# Minibinder contacts with a Staphylococcus acetyltransferase

The target is an acetyltransferase from Staphylococcus.

Target sequence: MTIRCAKDNELKLINKVIPKLFKEAMMVNFDLSDASLRDMSNQLLLQGAKYYVLIEENICKGFVLIDKKTDYLEQQDYGFIYELYVFEGYRRQGFAKKLIYFVNDFFKSQHIGEVRLNVNVQNKARLLYEKVGFQERNITMSMKVVE

Starting binder: SLDEVVRQLTPEEKARFGEYLREAVQMVRGNPDNLEFAADFLDDVAARSDSPLLAQALRMLSEQIREQYERQRRASQ

This is the structural model for those sequences.
């Protein structure tokens, strides 16, 4: 098993599935073309984000999109996970956890002491994130206006 | 249309829009009952954006998500 920066063949695979990933996950047919969805991912890549792929038996089984960000309020850099994905058929085999450990080691090697992500409090993936060591930083709360 | 507005975004604005879309995806993934939460999130980031065009795109996306949420609620009742 190897986790490495995506090469052109893996980028083509990822690019092919990007529109499907957005549309299937949202369960909504919103007015965004496949080209626009791919371009949004490509703009992150052009700004320095990178895909890392988990390869086992010459098969790409998952990927993560990450970048370094700066917290100007705390005046420090942190790692950020934009997307963590395990292809259908390979789920529940620990690959997501392996990708997270890779991300931690990747930023540790760059002397970056914190990795962040955004997750909804109702998303089941939160349990995995907490188990591997993520802690809450921010909570958005809402109240319906009555009357 | 939303696609037309998104195409007019700068590279940096497109990257930010994509980031917010990915966050909304994570909120909904596997549970359509979270569509309203995703729309609320998008409205919140739109209200805090200092880019009028990016804010417009986020609000248009939020509106489409709310319309889908309402359709799904009616179909499940």
């Amino acid at each position: 098993m190897t986790i490495r920066c995506a090469k052109d063949n893996e980028l083509k695979l990822i690019n092919k599935v990007i529109p499907k990933l957005f549309k299937e996950a949202m369960m909504v047919n919103f007015d965004l073309s496949d080209a626009s969805l791919r371009d949004m991912s490509n703009q992150l890549l052009l700004q320095g984000a990178k895909y890392y792929v988990l390869i086992e038996e010459n098969i790409c089984k998952g990927f993560v999109l990450i970048d370094k960000k700066t917290d100007y309020l705390e005046q420090q850099d942190y790692g950020f996970i934009y997307e963590l994905y395990v292809f259908e058929g390979y789920r529940r085999q620990g690959f997501a956890k392996k990708l997270i450990y890779f991300v931690n080691d990747f930023f540790k090697s760059q002397h970056i002491g914190e990795v962040r992500l955004n997750v909804n409090v109702q998303n089941k993936a939160r349990l995995l994130y907490e188990k591997v060591g993520f802690q809450e930083r921010n909570i958005t709360m809402s109240m319906k206006v009555v009357e | 249309s939303l696609d037309e507005v998104v195409r007019q975004l700068t590279p940096e604005e497109k990257a930010r829009f994509g980031e917010y879309l990915r966050e909304a995806v994570q909120m909904v993934r596997g549970n359509p009952d979270n569509l309203e939460f995703a729309a609320d999130f998008l409205d919140d980031v739109a209200a805090r954006s200092d880019s009028p065009l990016l804010a417009q795109a986020l609000r248009m996306l939020s509106e489409q998500i709310r319309e889908q949420y309402e359709r799904q609620r009616r179909a499940s009742q």

All structures and effects described here come from computational prediction, and no binding has been measured.

## Helix 1 and the middle of helix 2

The first mutant is V6->D/E23->Q. In the starting binder, V6 rests on target L32 and E23 hydrogen-bonds to target N118. The mutant is expected to be a weaker binder, so the start remains the incumbent, the best design so far. D6 adds a hydrogen bond to target S36, but Q23 loses the one to N118, and binder E19 loses its salt bridge to target K69. Placing a charge against a leucine may also be costly.

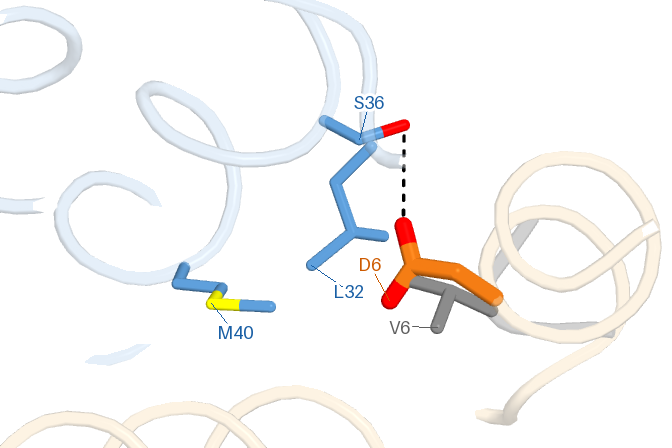
V6->D near target L32, S36 and M40, with the old side chain gray, the new one orange and target residues blue. In every panel, a dashed line is a polar contact in that particular model; a bond that most other predictions lack is treated as absent in the text.

In D3->E/R22->F, the original aspartate hydrogen-bonds to target D31, S33 and S36, while the arginine lies against target F22, Y82 and E83 and bonds to S41. A stronger binder is expected, and both edits enter the incumbent. E3 keeps the hydrogen bonds, and binder F22 extends the arginine's packing to target I18, L44 and L65. This largely nonpolar pocket probably suits a ring better than a charge, although neither edit is tested alone.

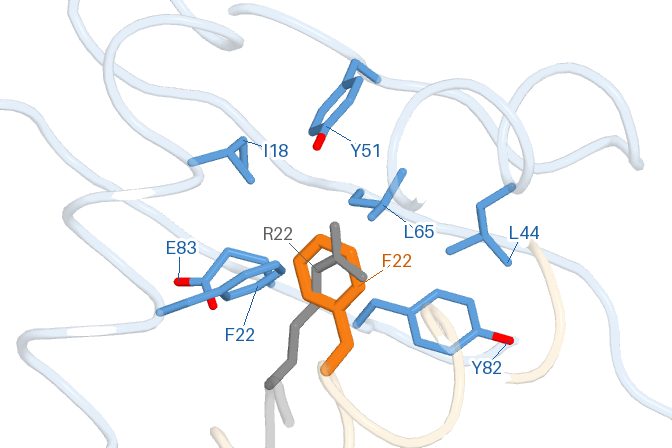
R22->F among target I18, F22, L44, Y51, L65, Y82 and E83.

## Helix 2 along target F30 and M40

L21->F/Q72->F replaces a leucine touching target F22 and F30 and a helix 4 glutamine that grazes target M27. This mutant is expected to bind more weakly than the incumbent. F21 reaches target L37 and M40, and F72 settles on M27, but binder F17 loses target L32 and binder E23 loses its salt bridge to K69. A rigid ring at 21 may displace its neighbors.

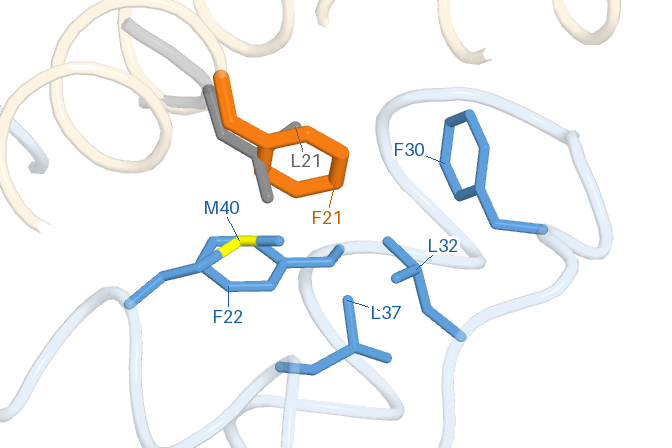
L21->F beside target F22, F30, L32, L37 and M40.

P11->G/L21->M changes the same leucine, along with a proline that only brushes target Q43. The result is expected to be a stronger binder and becomes the incumbent. G11 makes little contact, whereas M21 adds target L32, L37 and M40 to the leucine's partners. A flexible chain may fit this surface more easily than a ring, though those added contacts do not persist in every later model and the glycine may contribute.

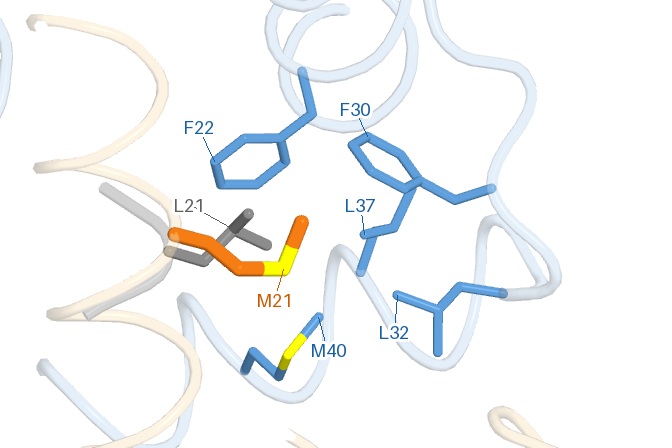
L21->M beside target F22, F30, L32, L37 and M40.

F17->M/M27->I alters a ring lying on target L32 and M40 and a methionine whose backbone bonds to target N120. The expectation is a stronger binder, and both edits are carried forward. M17 retains only M40, I27 scarcely meets N120, and binder V6 gains contact with M40. These contacts do not readily explain the improvement.

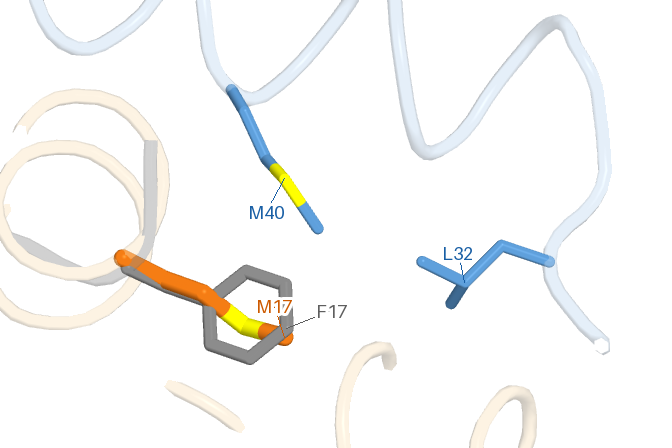
F17->M near target L32 and M40.

## The serine patch and the flanks of helix 2

In E3->H/V28->I, the outgoing glutamate bonds to target S33 and S36 and, backbone to backbone, to D31; the valine rests on target M26. The mutant is expected to be a weaker binder. I28 still touches M26, while H3 keeps the backbone bond but loses both serines. The serine hydroxyls and the S33 backbone probably prefer a carboxylate partner.

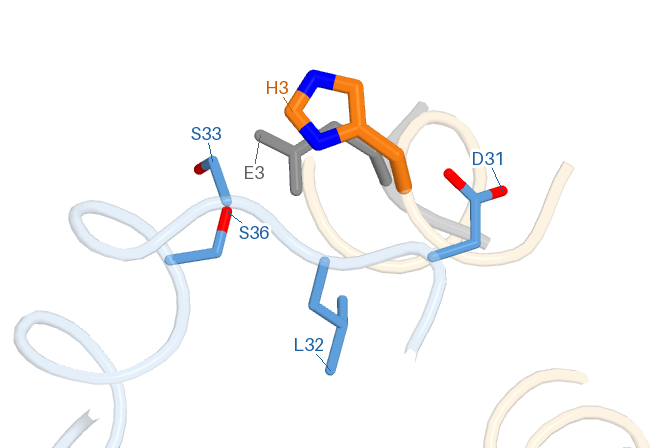
E3->H beside target D31, L32, S33 and S36.

E12->R/G18->L changes residues that only skim the target, E12 at Q47 and G18 at M40 and L44. The mutant is expected to be an equally strong binder, more or less, and the incumbent stays. R12 now lies on Q47, and L18 on target M40, S41 and L44. However, binder F22 loses target L44 and Y82, so the added bulk may simply trade one contact for another.

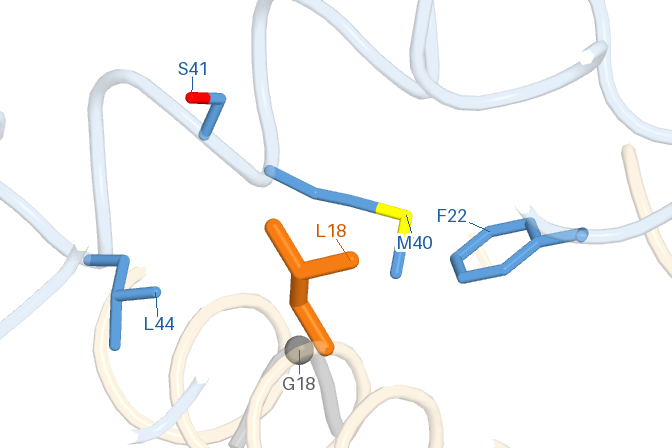
G18->L among target F22, M40, S41 and L44.

E19->R/L61->K replaces a glutamate that pairs with target K69 and touches Y82, and a helix 4 leucine resting on target F30. A much weaker binder is expected. R19 contacts target L44 and Y82 but cannot form the salt bridge. K61 still meets F30, yet binder I65 loses that ring and binder Q64 loses its bond to the target D31 backbone. Either the charge reversal or a charge beside F30 could be responsible.

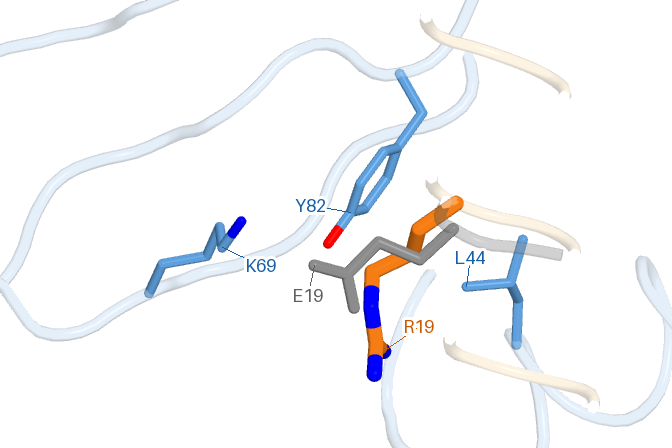
E19->R near target L44, K69 and Y82.

E3->M/A24->P exchanges the serine-binding glutamate and an alanine that sits against target M26. This mutant is expected to be a far weaker binder. It cannot be placed reliably on the target, so its contacts are unknown. Methionine lacks the carboxylate, and proline, having no backbone amide hydrogen, is likely to distort helix 2.

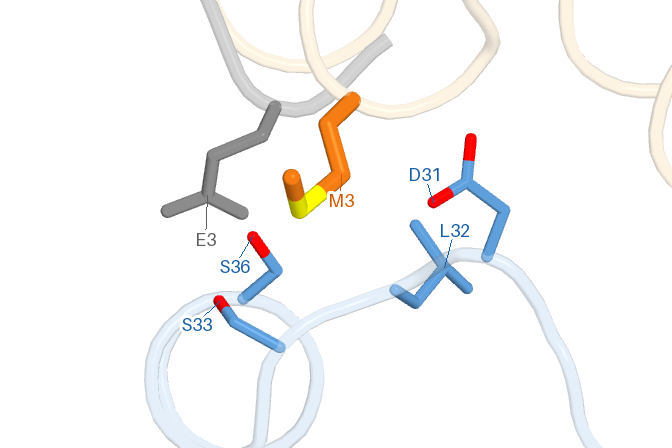
E3->M with target D31, L32, S33 and S36.

For L2->V/F22->W, the original leucine touches target L32 and the phenylalanine occupies the pocket lined by target I18, F22, L44, L65, Y82 and E83. Neither a stronger nor a weaker binder is expected, and the incumbent is kept. V2 meets target D31 and L32. W22 gives up L44 but gains target L21 and a hydrogen bond to S41, suggesting that the pocket accepts a larger aromatic ring.

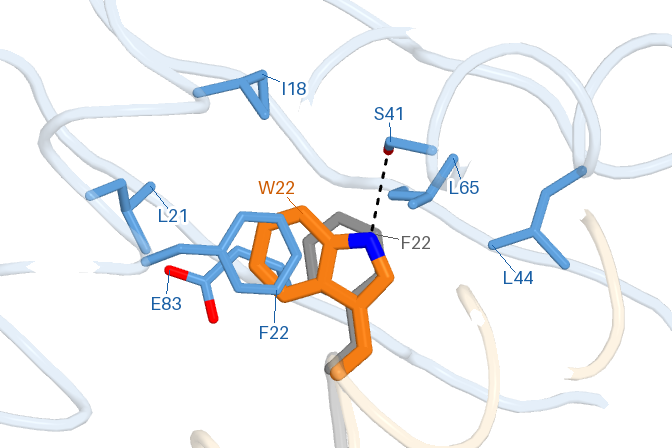
F22->W among target I18, L21, F22, S41, L44, L65 and E83.

## Helices 3 and 4 and the adjoining contacts

A38->M/L61->Y enlarges an alanine at the fringe of target M26 and the leucine on target F30. The mutant is expected to be a weaker binder. M38 reaches M26 and Y61 stays on F30, but binder A24 and I65 both lose M26, and I65 also loses F30. The larger side chains may crowd out existing packing.

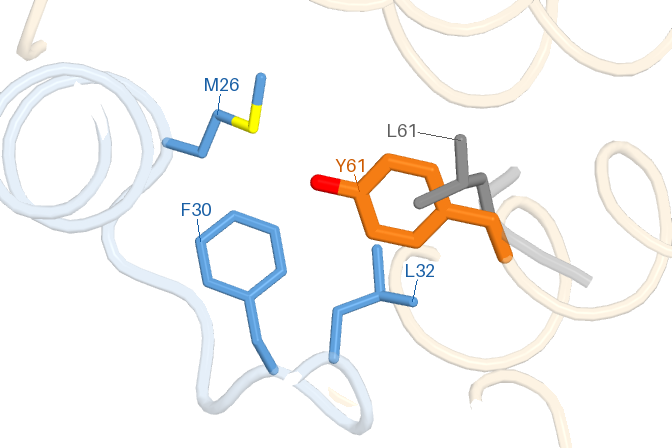
L61->Y beside target M26, F30 and L32.

In R29->E/Q68->N, the loop arginine starts with a salt bridge to target E83, and the glutamine touches target M27 and V28 while bonding to the M27 backbone. Here a weaker binder is expected. E29 has only glancing contact with target N123, K124 and A125, and the shorter N68 keeps the hydrogen bond but no longer rests on M27. Losing the charge pair is a plausible cause.

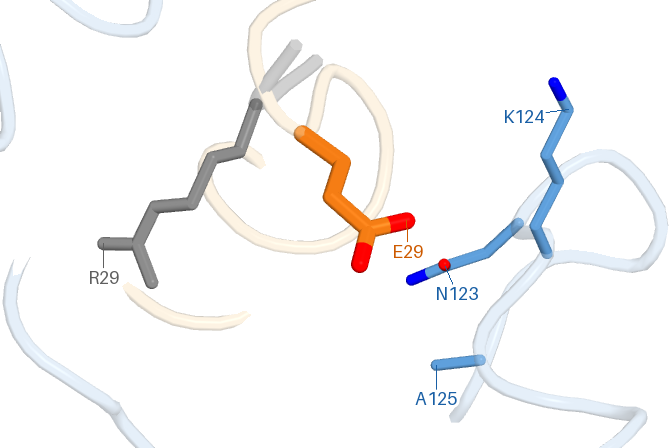
R29->E near target N123, K124 and A125, with the old binder laid onto the new pose.

F22->L/N34->Q changes the ring in the target's nonpolar pocket and an asparagine at the edge of target N120. Relative to the incumbent, it is expected to be a weaker binder. Q34 gains a hydrogen bond to N120, but of the pocket residues L22 touches only target F22. Leucine appears too small to span the site.

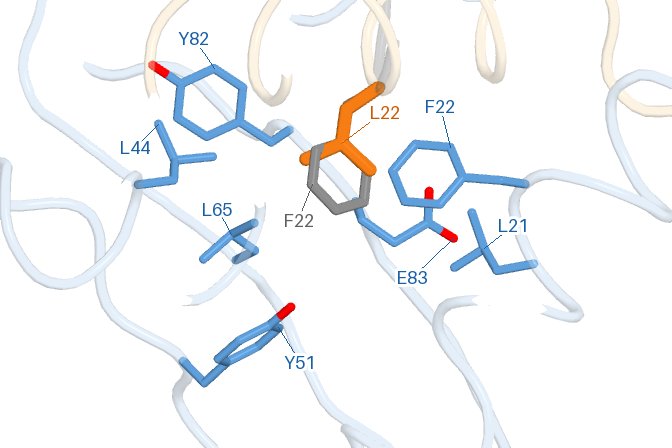
F22->L among target L21, F22, L44, Y51, L65, Y82 and E83.

## The serine patch and the surfaces around target F22 and F30

E3->M/G18->A replaces the glutamate bonded to target D31, S33 and S36 and the glycine near target M40 and L44. It is expected to be a weaker binder. A18 fits against M40 and L44, while M3 touches S33 without any of the hydrogen bonds, the likely cost. The setback is milder than with E3->M/A24->P, which suggests that the proline did additional harm there.

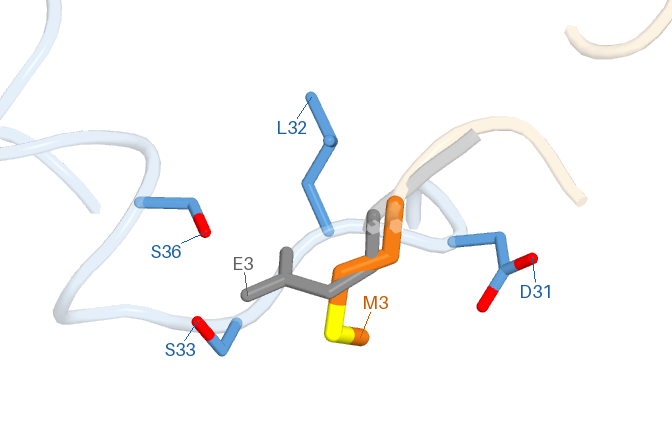
E3->M beside target D31, L32, S33 and S36.

M21->F/Q68->M edits the methionine on target F22 and F30 and the glutamine bonded to the target M27 backbone. The pair is expected to give a weaker binder. F21 adds target L32, L37 and M40, but M68 cannot make the hydrogen bond and retains only target V28. Both mutants carrying F21 fall behind despite broader contact, though each has a second edit that could be to blame.

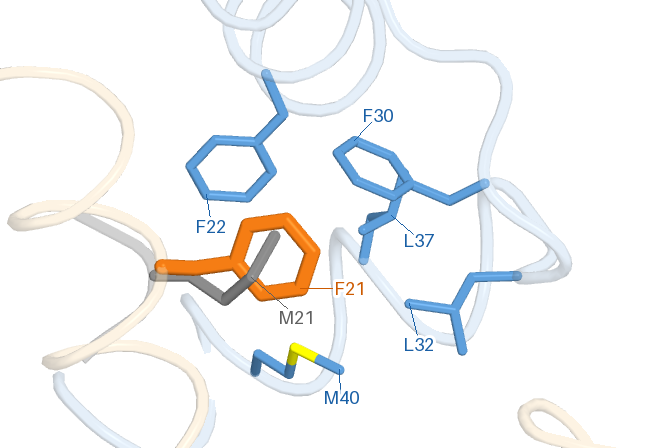
M21->F beside target F22, F30, L32, L37 and M40.

F22->G/I65->D removes the pocket-filling ring and an isoleucine lying on target M26 and F30. A far weaker binder is the expected result. Both new residues make only marginal contact, and binder R29 loses its salt bridge to target E83. Emptying the pocket and setting a charge beside nonpolar side chains probably both contribute.

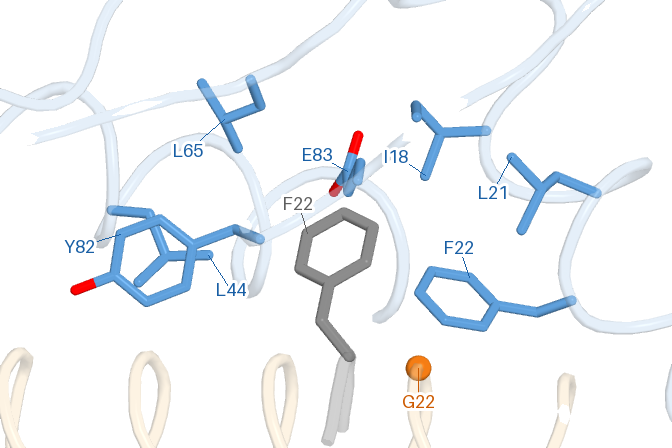
F22->G among target I18, L21, F22, L44, L65, Y82 and E83.

E3->L/P32->D substitutes the glutamate at target S33 and S36 and a helix 3 proline touching target M27. This mutant is expected to be a weaker binder. D32 stays against M27, and L3 keeps the backbone bond to target D31 and meets L32. As with histidine and methionine, the serine bonds vanish, and nonpolar packing seems not to compensate.

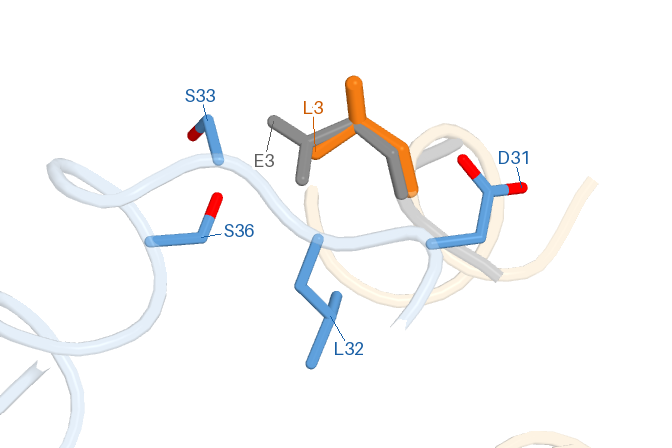
E3->L beside target D31, L32, S33 and S36.

In L2->I/L61->G, the original leucines rest on target L32 and F30, respectively. A much weaker binder is expected. I2 spreads across target F30, D31 and L32, but G61 leaves F30 almost untouched, and binder E19 loses its salt bridge to target K69. Glycine removes packing and may also destabilize helix 4.

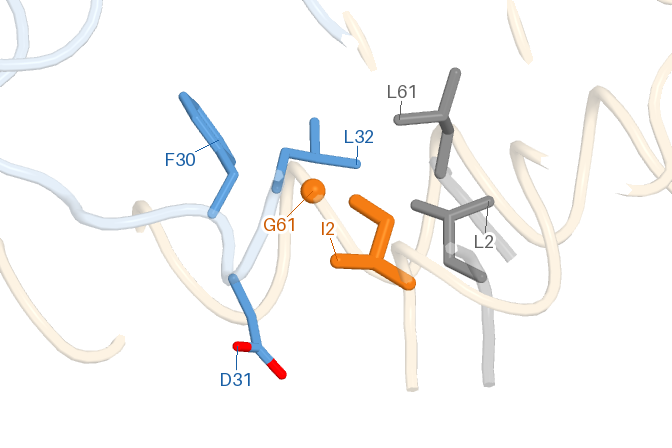
L2->I/L61->G beside target F30, D31 and L32.

## The interface as a whole

The best design is the incumbent carrying D3->E/P11->G/F17->M/L21->M/R22->F/M27->I. It is expected to be a far stronger binder than the start, and its interface is predicted with confidence.

Final binder: SLEEVVRQLTGEEKARMGEYMFEAVQIVRGNPDNLEFAADFLDDVAARSDSPLLAQALRMLSEQIREQYERQRRASQ

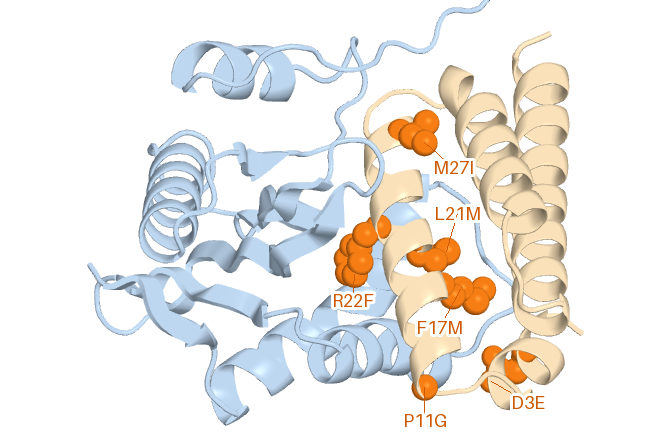
The whole final complex, with the target pale blue, the binder pale orange and side chains that differ from the start as orange spheres.

Because edits come in pairs, the preferences at single positions are inferences. The predictions favor an aromatic residue at binder position 22, phenylalanine or tryptophan, filling the pocket around target I18, F22, L65 and Y82. They favor methionine at 17 and 21, against target M40 and the F22/F30 pair respectively. Binder A24, V25, V28, L61 and I65 supply small or medium aliphatic side chains to the surface around target M26 and F30.

Around this core, the predictions favor a carboxylate at binder position 3 for target S33 and S36, an acid at 19 for target K69, a base at 29 for target E83, and glutamine at 68 for the target M27 backbone. They disfavor mutants that shrink the side chain at 22, reverse those charges, introduce a charge at 6 or 65, put proline at 24, or replace L61 with lysine, tyrosine or glycine. Added bulk brings no expected gain by itself, as its new contacts often come with the loss of existing ones.